Our target was a death-on-curing family toxin from a type II toxin-antitoxin system of Lactobacillaceae, with this sequence: MRYLTEQDYIDINEFVVSEVGGTTFGVQSQESLEVVVEIAKIEYFGNEMYPTIYSKAAIILQKITKKHVFQDGNKRTSYESAKIFLEDNGYFQDTSLTVPEIKEFVLQVTNSKDSEEVTVIIAEWFKRHFHRL

We began from this 67-residue minibinder: IKELIRYLRDNAEEIRDFFSKNPPEAMARLFEYYEAAEGANSAEAKELKKLLYFFRGVGSTSAALDD

The site was largely helical. It included a hydrophobic patch around the target's Phe15 and Ile84, the acidic pair Glu87 and Asp88, and nearby Phe92 and Leu133. Further along, Lys75, Arg76 and Lys103 lay near Val106 and Leu107. The binder faced this surface with its second and third helices and a C-terminal tail.

Nobody measured binding here: every structure and outcome you will see was computed. In each round, a script mutated the best binder so far, the incumbent, and the variant was compared with it.

## Round 1

We started with valine in place of Met27, serine in place of Thr61 and asparagine in place of Asp67. Predicted binding was stronger, and this became the incumbent.

On helix 2, Val27 kept methionine's contacts with the target's Glu87 and Phe92. In the tail, Ser61 traded the target's Glu80 and Ile102 for Tyr79, Lys83 and a hydrogen bond to Gln93. Neutral Asn67 rested against the target's Asp72 and Gly73, where aspartate had put like charges together. Relieving that repulsion plausibly helped, but the mutations shared the credit.

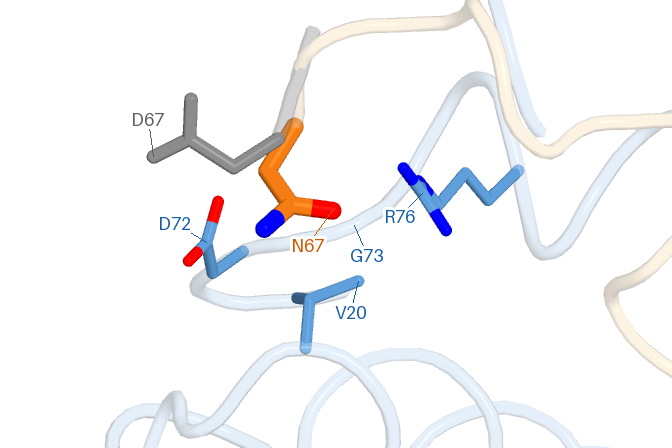
Asparagine (new, orange) in place of Asp67 (old, gray), with the target's Val20, Asp72, Gly73 and Arg76 in blue. Only one of the repeated predictions is pictured each time, with dashes for its possible hydrogen bonds; the text counts only contacts that most of the models share.

## Round 2

With threonine in place of Ser62, computed binding went down, and the incumbent stayed.

Threonine kept a hydrogen bond to the target's Glu80 and reached Tyr79, but the backbone bond to Glu80 disappeared. The binder's Ser61 also lost its partners, suggesting that the extra methyl group disturbed this stretch of tail.

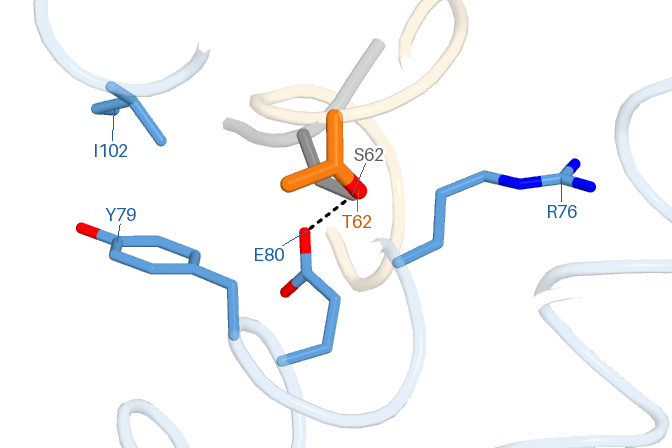
Threonine in place of Ser62, with the target's Arg76, Tyr79, Glu80 and Ile102.

## Round 3

Next came leucine in place of Pro24, on helix 2. Predicted binding was essentially unchanged, so proline stayed.

Both nonpolar side chains lay against the target's Phe92 and Leu133, and the larger one found no new partner.

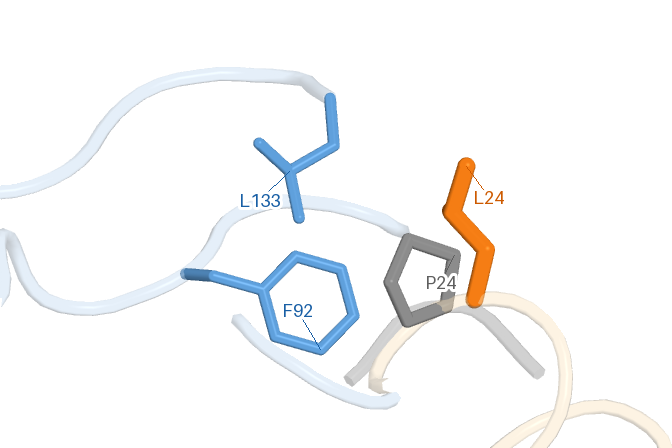
Leucine in place of Pro24, beside the target's Phe92 and Leu133.

## Round 4

This round combined arginine in place of Pro24, alanine in place of Phe55 and proline in place of Asp66. The predicted effect was positive, and we carried all three forward.

Arg24 gave up the target's Phe92 but hydrogen-bonded to the backbone of Leu133. Position 55, on helix 3, had no lasting partner before or after. In the tail, Pro66 exchanged a salt bridge with the target's Lys75 for nonpolar contact with Lys75 and Leu107. This round alone could not apportion the gain.

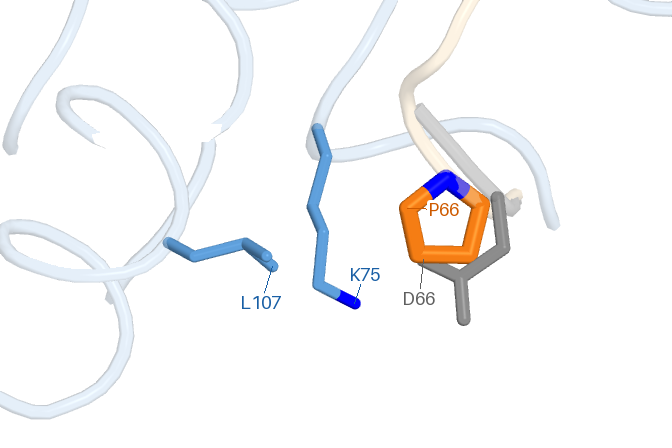
Proline in place of Asp66, with the target's Lys75 and Leu107.

## Round 5

Histidine in place of Phe31 was predicted to stabilize the complex, giving us a new incumbent.

On helix 2, phenylalanine had touched the target's Arg2 and Asp88, whereas histidine made no consistent contact. A polar ring may suit those charged surroundings better, but the contacts did not explain the gain.

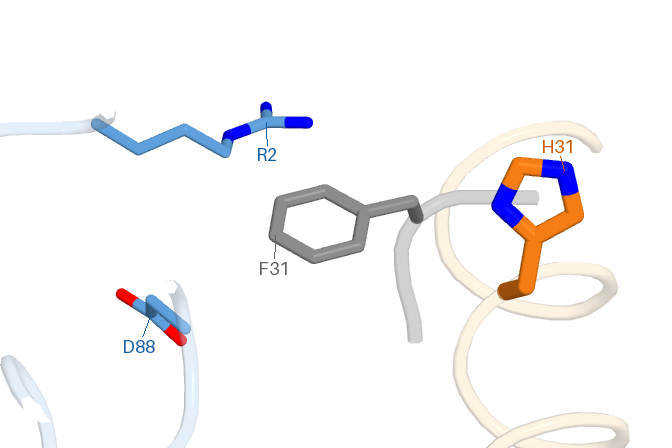
Histidine in place of Phe31, with the target's Arg2 and Asp88.

## Round 6

Then we had glutamine in place of Arg16, leucine in place of Phe54 and asparagine in place of Gly59. Computed binding went down sharply, and the set was dropped.

Position 16, on helix 1, remained off the interface. Leu54 still met the target's Phe15, while Asn59 kept the backbone bond to Glu80 and added Val16. The tail may need glycine's flexibility, but the contacts identified no culprit.

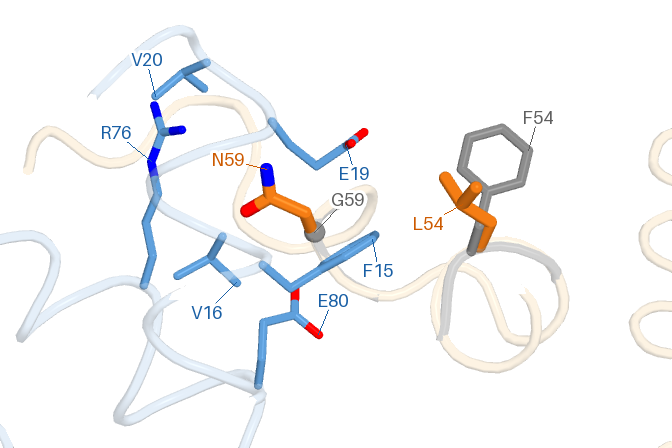
Asparagine in place of Gly59 and leucine in place of Phe54, with target residues including Phe15, Val16 and Glu80.

## Round 7

Leucine in place of Arg24 came with glutamate in place of Ala36 and lysine in place of Ala45. The predicted effect was neutral, and the incumbent held.

Leucine touched the target's Leu133 as arginine had, and neither new charge engaged the target. Apparently position 24 did not need to be positive.

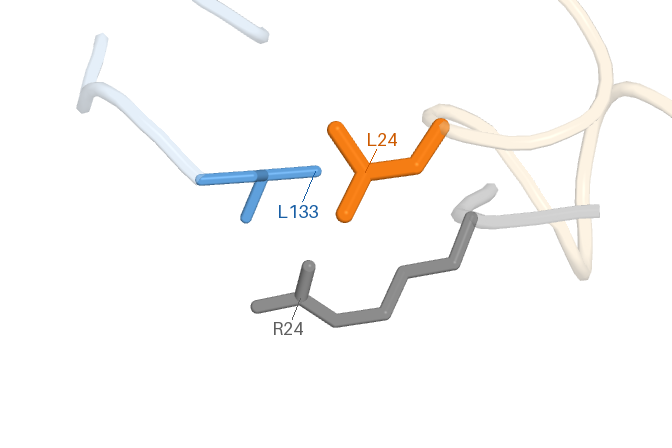
Leucine in place of Arg24, next to the target's Leu133.

## Round 8

Here the mutations were tryptophan in place of Arg16, tyrosine in place of Ala64 and glutamate in place of Leu65. Predicted binding was much weaker, and none was kept.

The variant could not be placed reliably, so only the old contacts were informative. In the tail, Ala64 had touched the target's Lys103, and Leu65 had nestled among Lys75, Arg76, Lys103, Val106 and Leu107. Burying a charge there could be costly, though the other mutations might also have contributed.

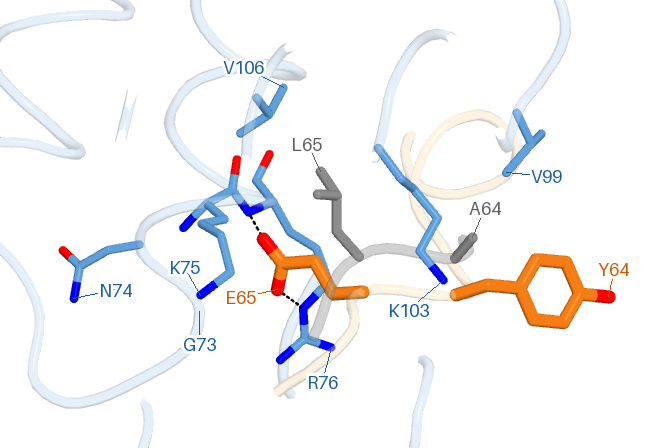
Glutamate in place of Leu65 and tyrosine in place of Ala64, with target residues including Lys75, Arg76, Lys103 and Val106.

## Round 9

What about asparagine in place of Leu65, on its own? The predicted effect was strongly negative, so leucine stayed.

The backbone bond to the target's Arg76 survived, but all of leucine's packing vanished. Lysine and arginine have long hydrocarbon stems, and with the target's Val106 and Leu107 they seemed to form a greasy pocket, ill suited to an amide.

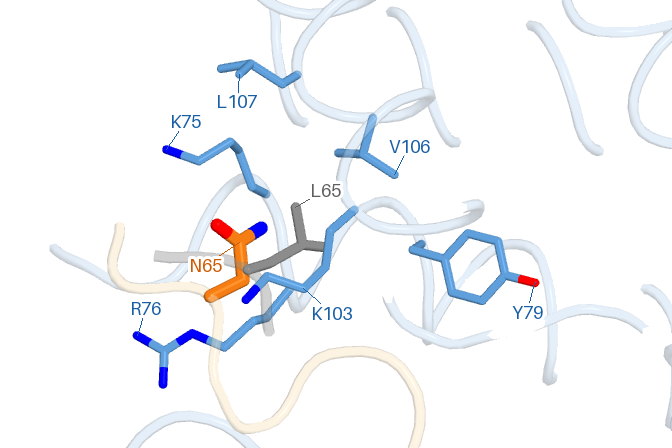
Asparagine in place of Leu65, with target residues including Lys75, Arg76, Val106 and Leu107.

## Round 10

Proline in place of Arg24 restored the starting residue. Computed binding went down steeply, and we kept arginine.

Proline only grazed the target's Leu133. In this background, reaching that residue may have required a longer side chain, such as arginine or leucine. Yet proline had matched leucine in round 3, so the preference appeared to depend on context.

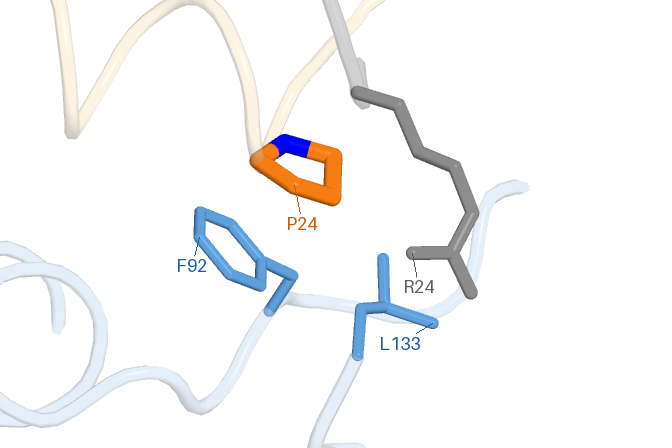
Proline in place of Arg24, with the target's Phe92 and Leu133.

## Round 11

Another reversion, aspartate in place of Pro66, was predicted to destabilize the complex and was set aside.

The salt bridge to the target's Lys75 returned, but both this position and the binder's Leu65 lost touch with Leu107. Proline's packing and rigidity seemed worth more than the ion pair, supporting a role for it in round 4.

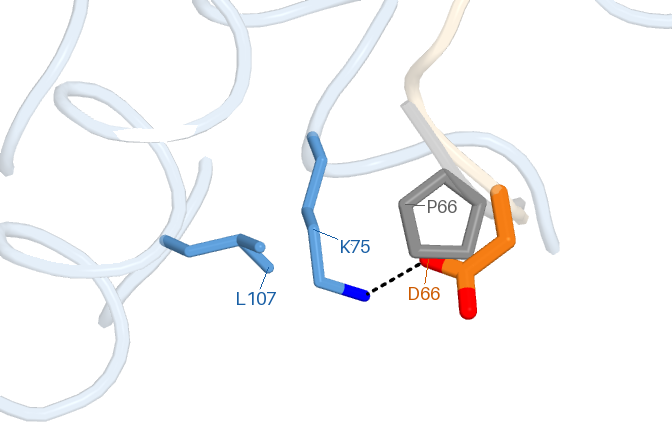
Aspartate in place of Pro66, with the target's Lys75 and Leu107.

## Round 12

With methionine in place of Pro23, predicted binding was far weaker, and the incumbent remained.

Proline had rested on the target's Leu133. Methionine found no regular partner, and the binder's Arg24 lost Leu133 too. The compact ring may have positioned this part of helix 2.

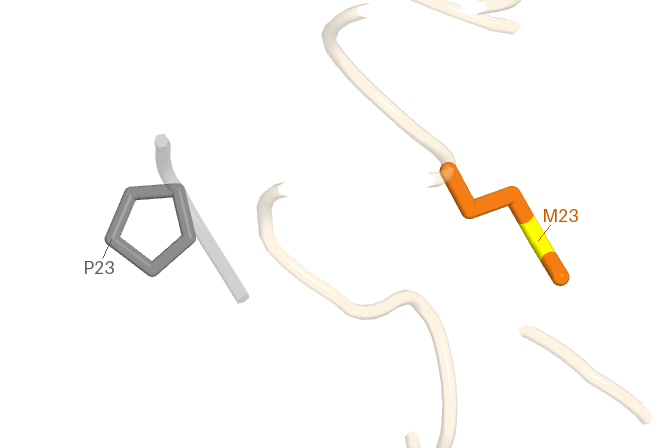
Methionine in place of Pro23, with the old binder overlaid on the new pose and no target residue near enough to draw.

## Round 13

On helix 3, histidine in place of Arg56 had a large negative predicted effect and was discarded.

Arginine had formed salt bridges with the target's Glu87 and Asp88. Histidine, shorter and mostly uncharged, touched and hydrogen-bonded to Glu87 alone. The acidic pair evidently favored a long, positive side chain.

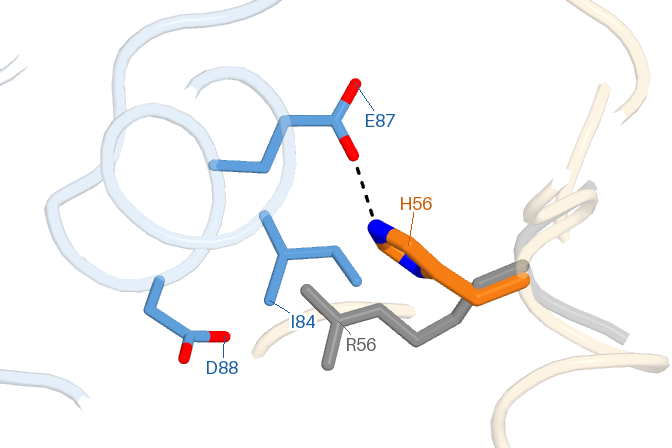
Histidine in place of Arg56, with the target's Ile84, Glu87 and Asp88.

## Round 14

We then saw isoleucine in place of Tyr53, glutamate in place of Arg56 and isoleucine in place of Leu65. Computed binding went down a long way, leaving the incumbent untouched.

No trustworthy pose emerged. Tyr53 had covered the target's Asp11, Ile12, Phe15 and Ile84, Arg56 had paired with acids that would likely repel glutamate, and Leu65 had filled its pocket. With all three changed, we could not judge either isoleucine separately.

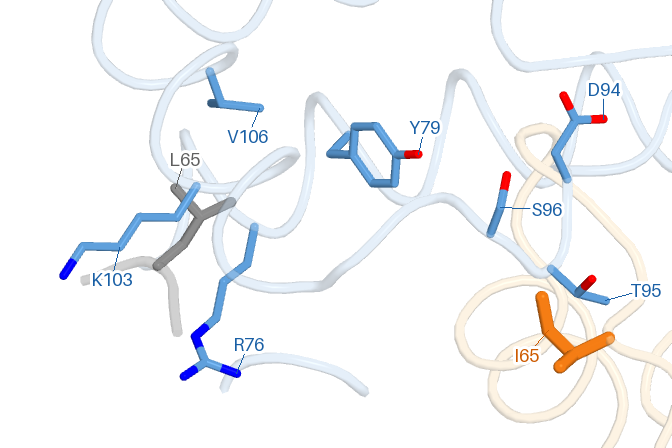
Isoleucine in place of Leu65, with the variant overlaid on the earlier pose and target residues including Arg76, Tyr79, Lys103 and Val106.

## Round 15

Asparagine in place of Lys50 left computed binding about where it was, and we did not adopt it.

On helix 3, lysine had just brushed the target's Phe15. Asparagine made fuller contact without evident benefit, suggesting a tolerant position.

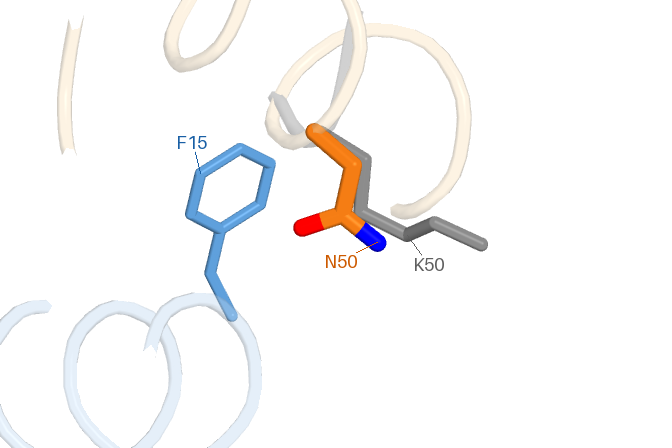
Asparagine in place of Lys50, beside the target's Phe15.

## Round 16

Serine in place of Leu65 was predicted to destabilize the complex severely, so the incumbent stood.

Serine kept only a faint contact with the target's Lys103, and the binder's Ser61 lost its hold on the target's Tyr79 and Gln93. As with asparagine, the likeliest reading was that leucine anchored the tail.

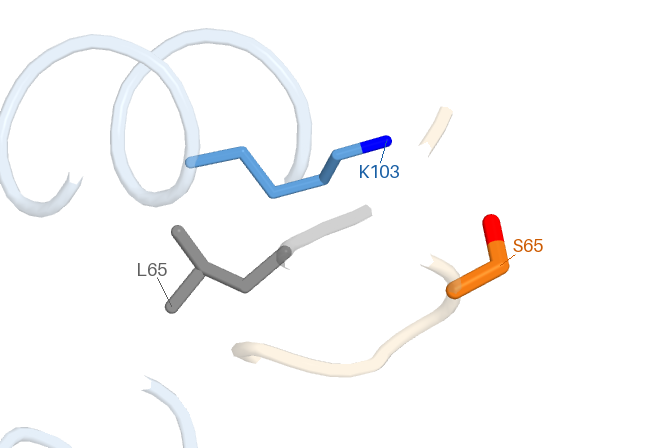
Serine in place of Leu65, near the target's Lys103, with the old binder overlaid on the new pose.

## Round 17

For tryptophan in place of Pro23, predicted binding was much weaker, and proline stayed.

Like methionine, tryptophan lost the target's Leu133 and took the binder's Arg24 out of contact with it. The binder's Val27 also left the target's Phe92. Extra hydrophobic bulk was apparently no substitute for proline's shape.

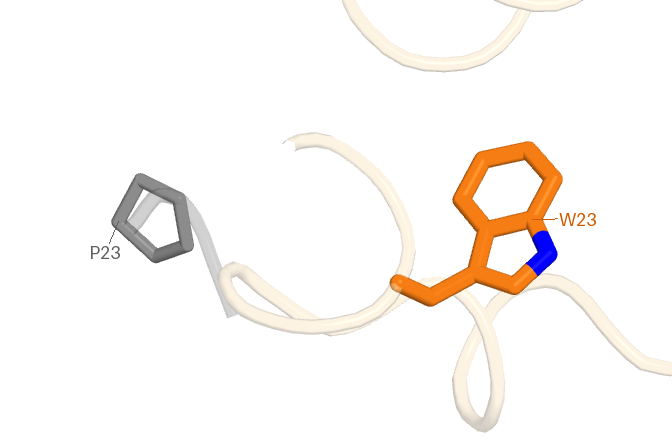
Tryptophan in place of Pro23, with the old binder overlaid on the new pose and no target residue within drawing range.

## Round 18

With alanine in place of Leu30, computed binding went up, and this variant became the incumbent.

Neither residue consistently touched the target. However, the binder's Pro23 and Arg24 gained the target's Phe92, and Val27 regained Glu87, while Tyr53 lost Ile84. The smaller side chain may have let helix 2 settle more closely.

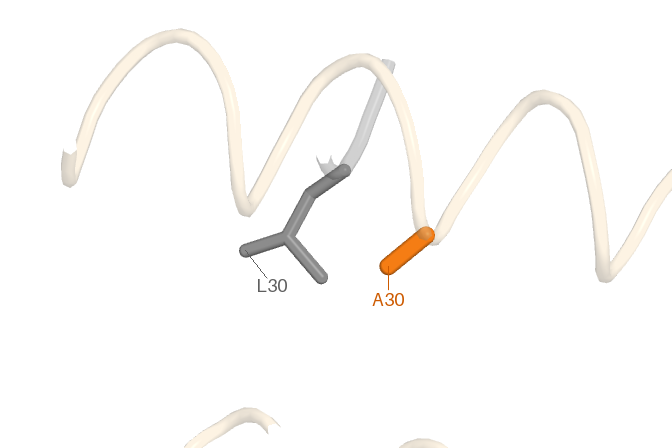
Alanine in place of Leu30, with no target residue close enough to show.

## Round 19

This round brought glycine in place of Pro23, glutamate in place of Val27 and proline in place of Lys46. The predicted effect was heavily negative, and the incumbent survived.

The variant's placement was too uncertain to read contacts. Previously, Pro23 had met the target's Phe92 and Leu133, Val27 had met Glu87 and Phe92, and Lys46 had paired with Glu14. Lost rigidity, charge repulsion or a disrupted helix 3 could each have contributed.

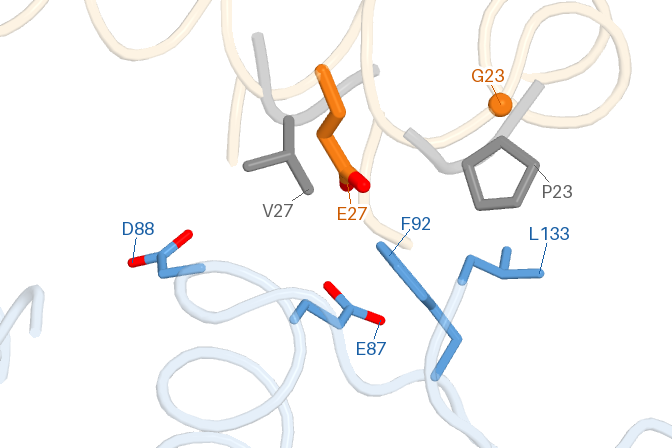
Glutamate in place of Val27 and glycine in place of Pro23, with the variant overlaid on the earlier pose and the target's Glu87, Asp88, Phe92 and Leu133.

## What the target favored

The best design overall came from round 18: IKELIRYLRDNAEEIRDFFSKNPREAVARAHEYYEAAEGANSAEAKELKKLLYFARGVGSSSAALPN

It carried Arg24, Val27, Ala30, His31, Ala55, Ser61, Pro66 and Asn67. Its predicted binding was far stronger than the starting design's, with a confidently modelled interface in which His31 now hydrogen-bonded to the target's Arg2 and Asp88.

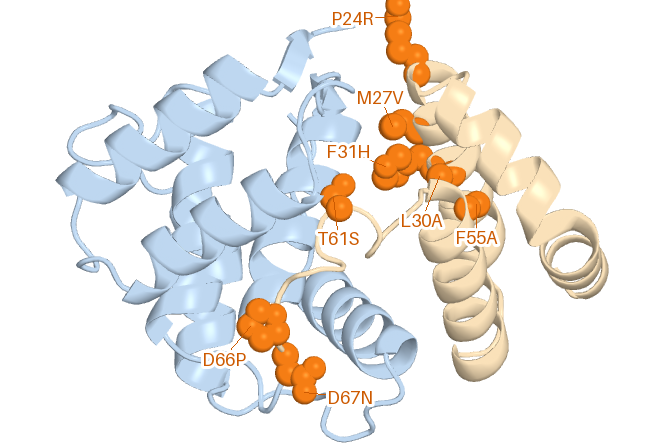
The final complex, with the target pale blue, the binder pale orange and side chains that differ from the start as orange spheres.

So what did the predictions favor? In the tail, they favored leucine at 65 for the pocket by the target's Val106 and Leu107, proline at 66, and serine at 62 against Glu80. Ser61 and a neutral residue at 67 belonged to an improved combination but were never tested alone.

On helix 3, they favored arginine at 56 for the target's Glu87 and Asp88. The binder's Tyr53, Phe54 and Val58 covered the target's Phe15, while Lys46 and Lys49 paired with its Glu14, Asp8 and Asp11, although none of those roles was isolated. On helix 2, they favored proline at 23 and arginine or leucine at 24 by the target's Phe92 and Leu133, with alanine at 30 and histidine at 31.

The predictions argued against polar residues at 65, bulky replacements for Pro23, threonine at 62, aspartate at 66, and giving up the length and positive charge of Arg56.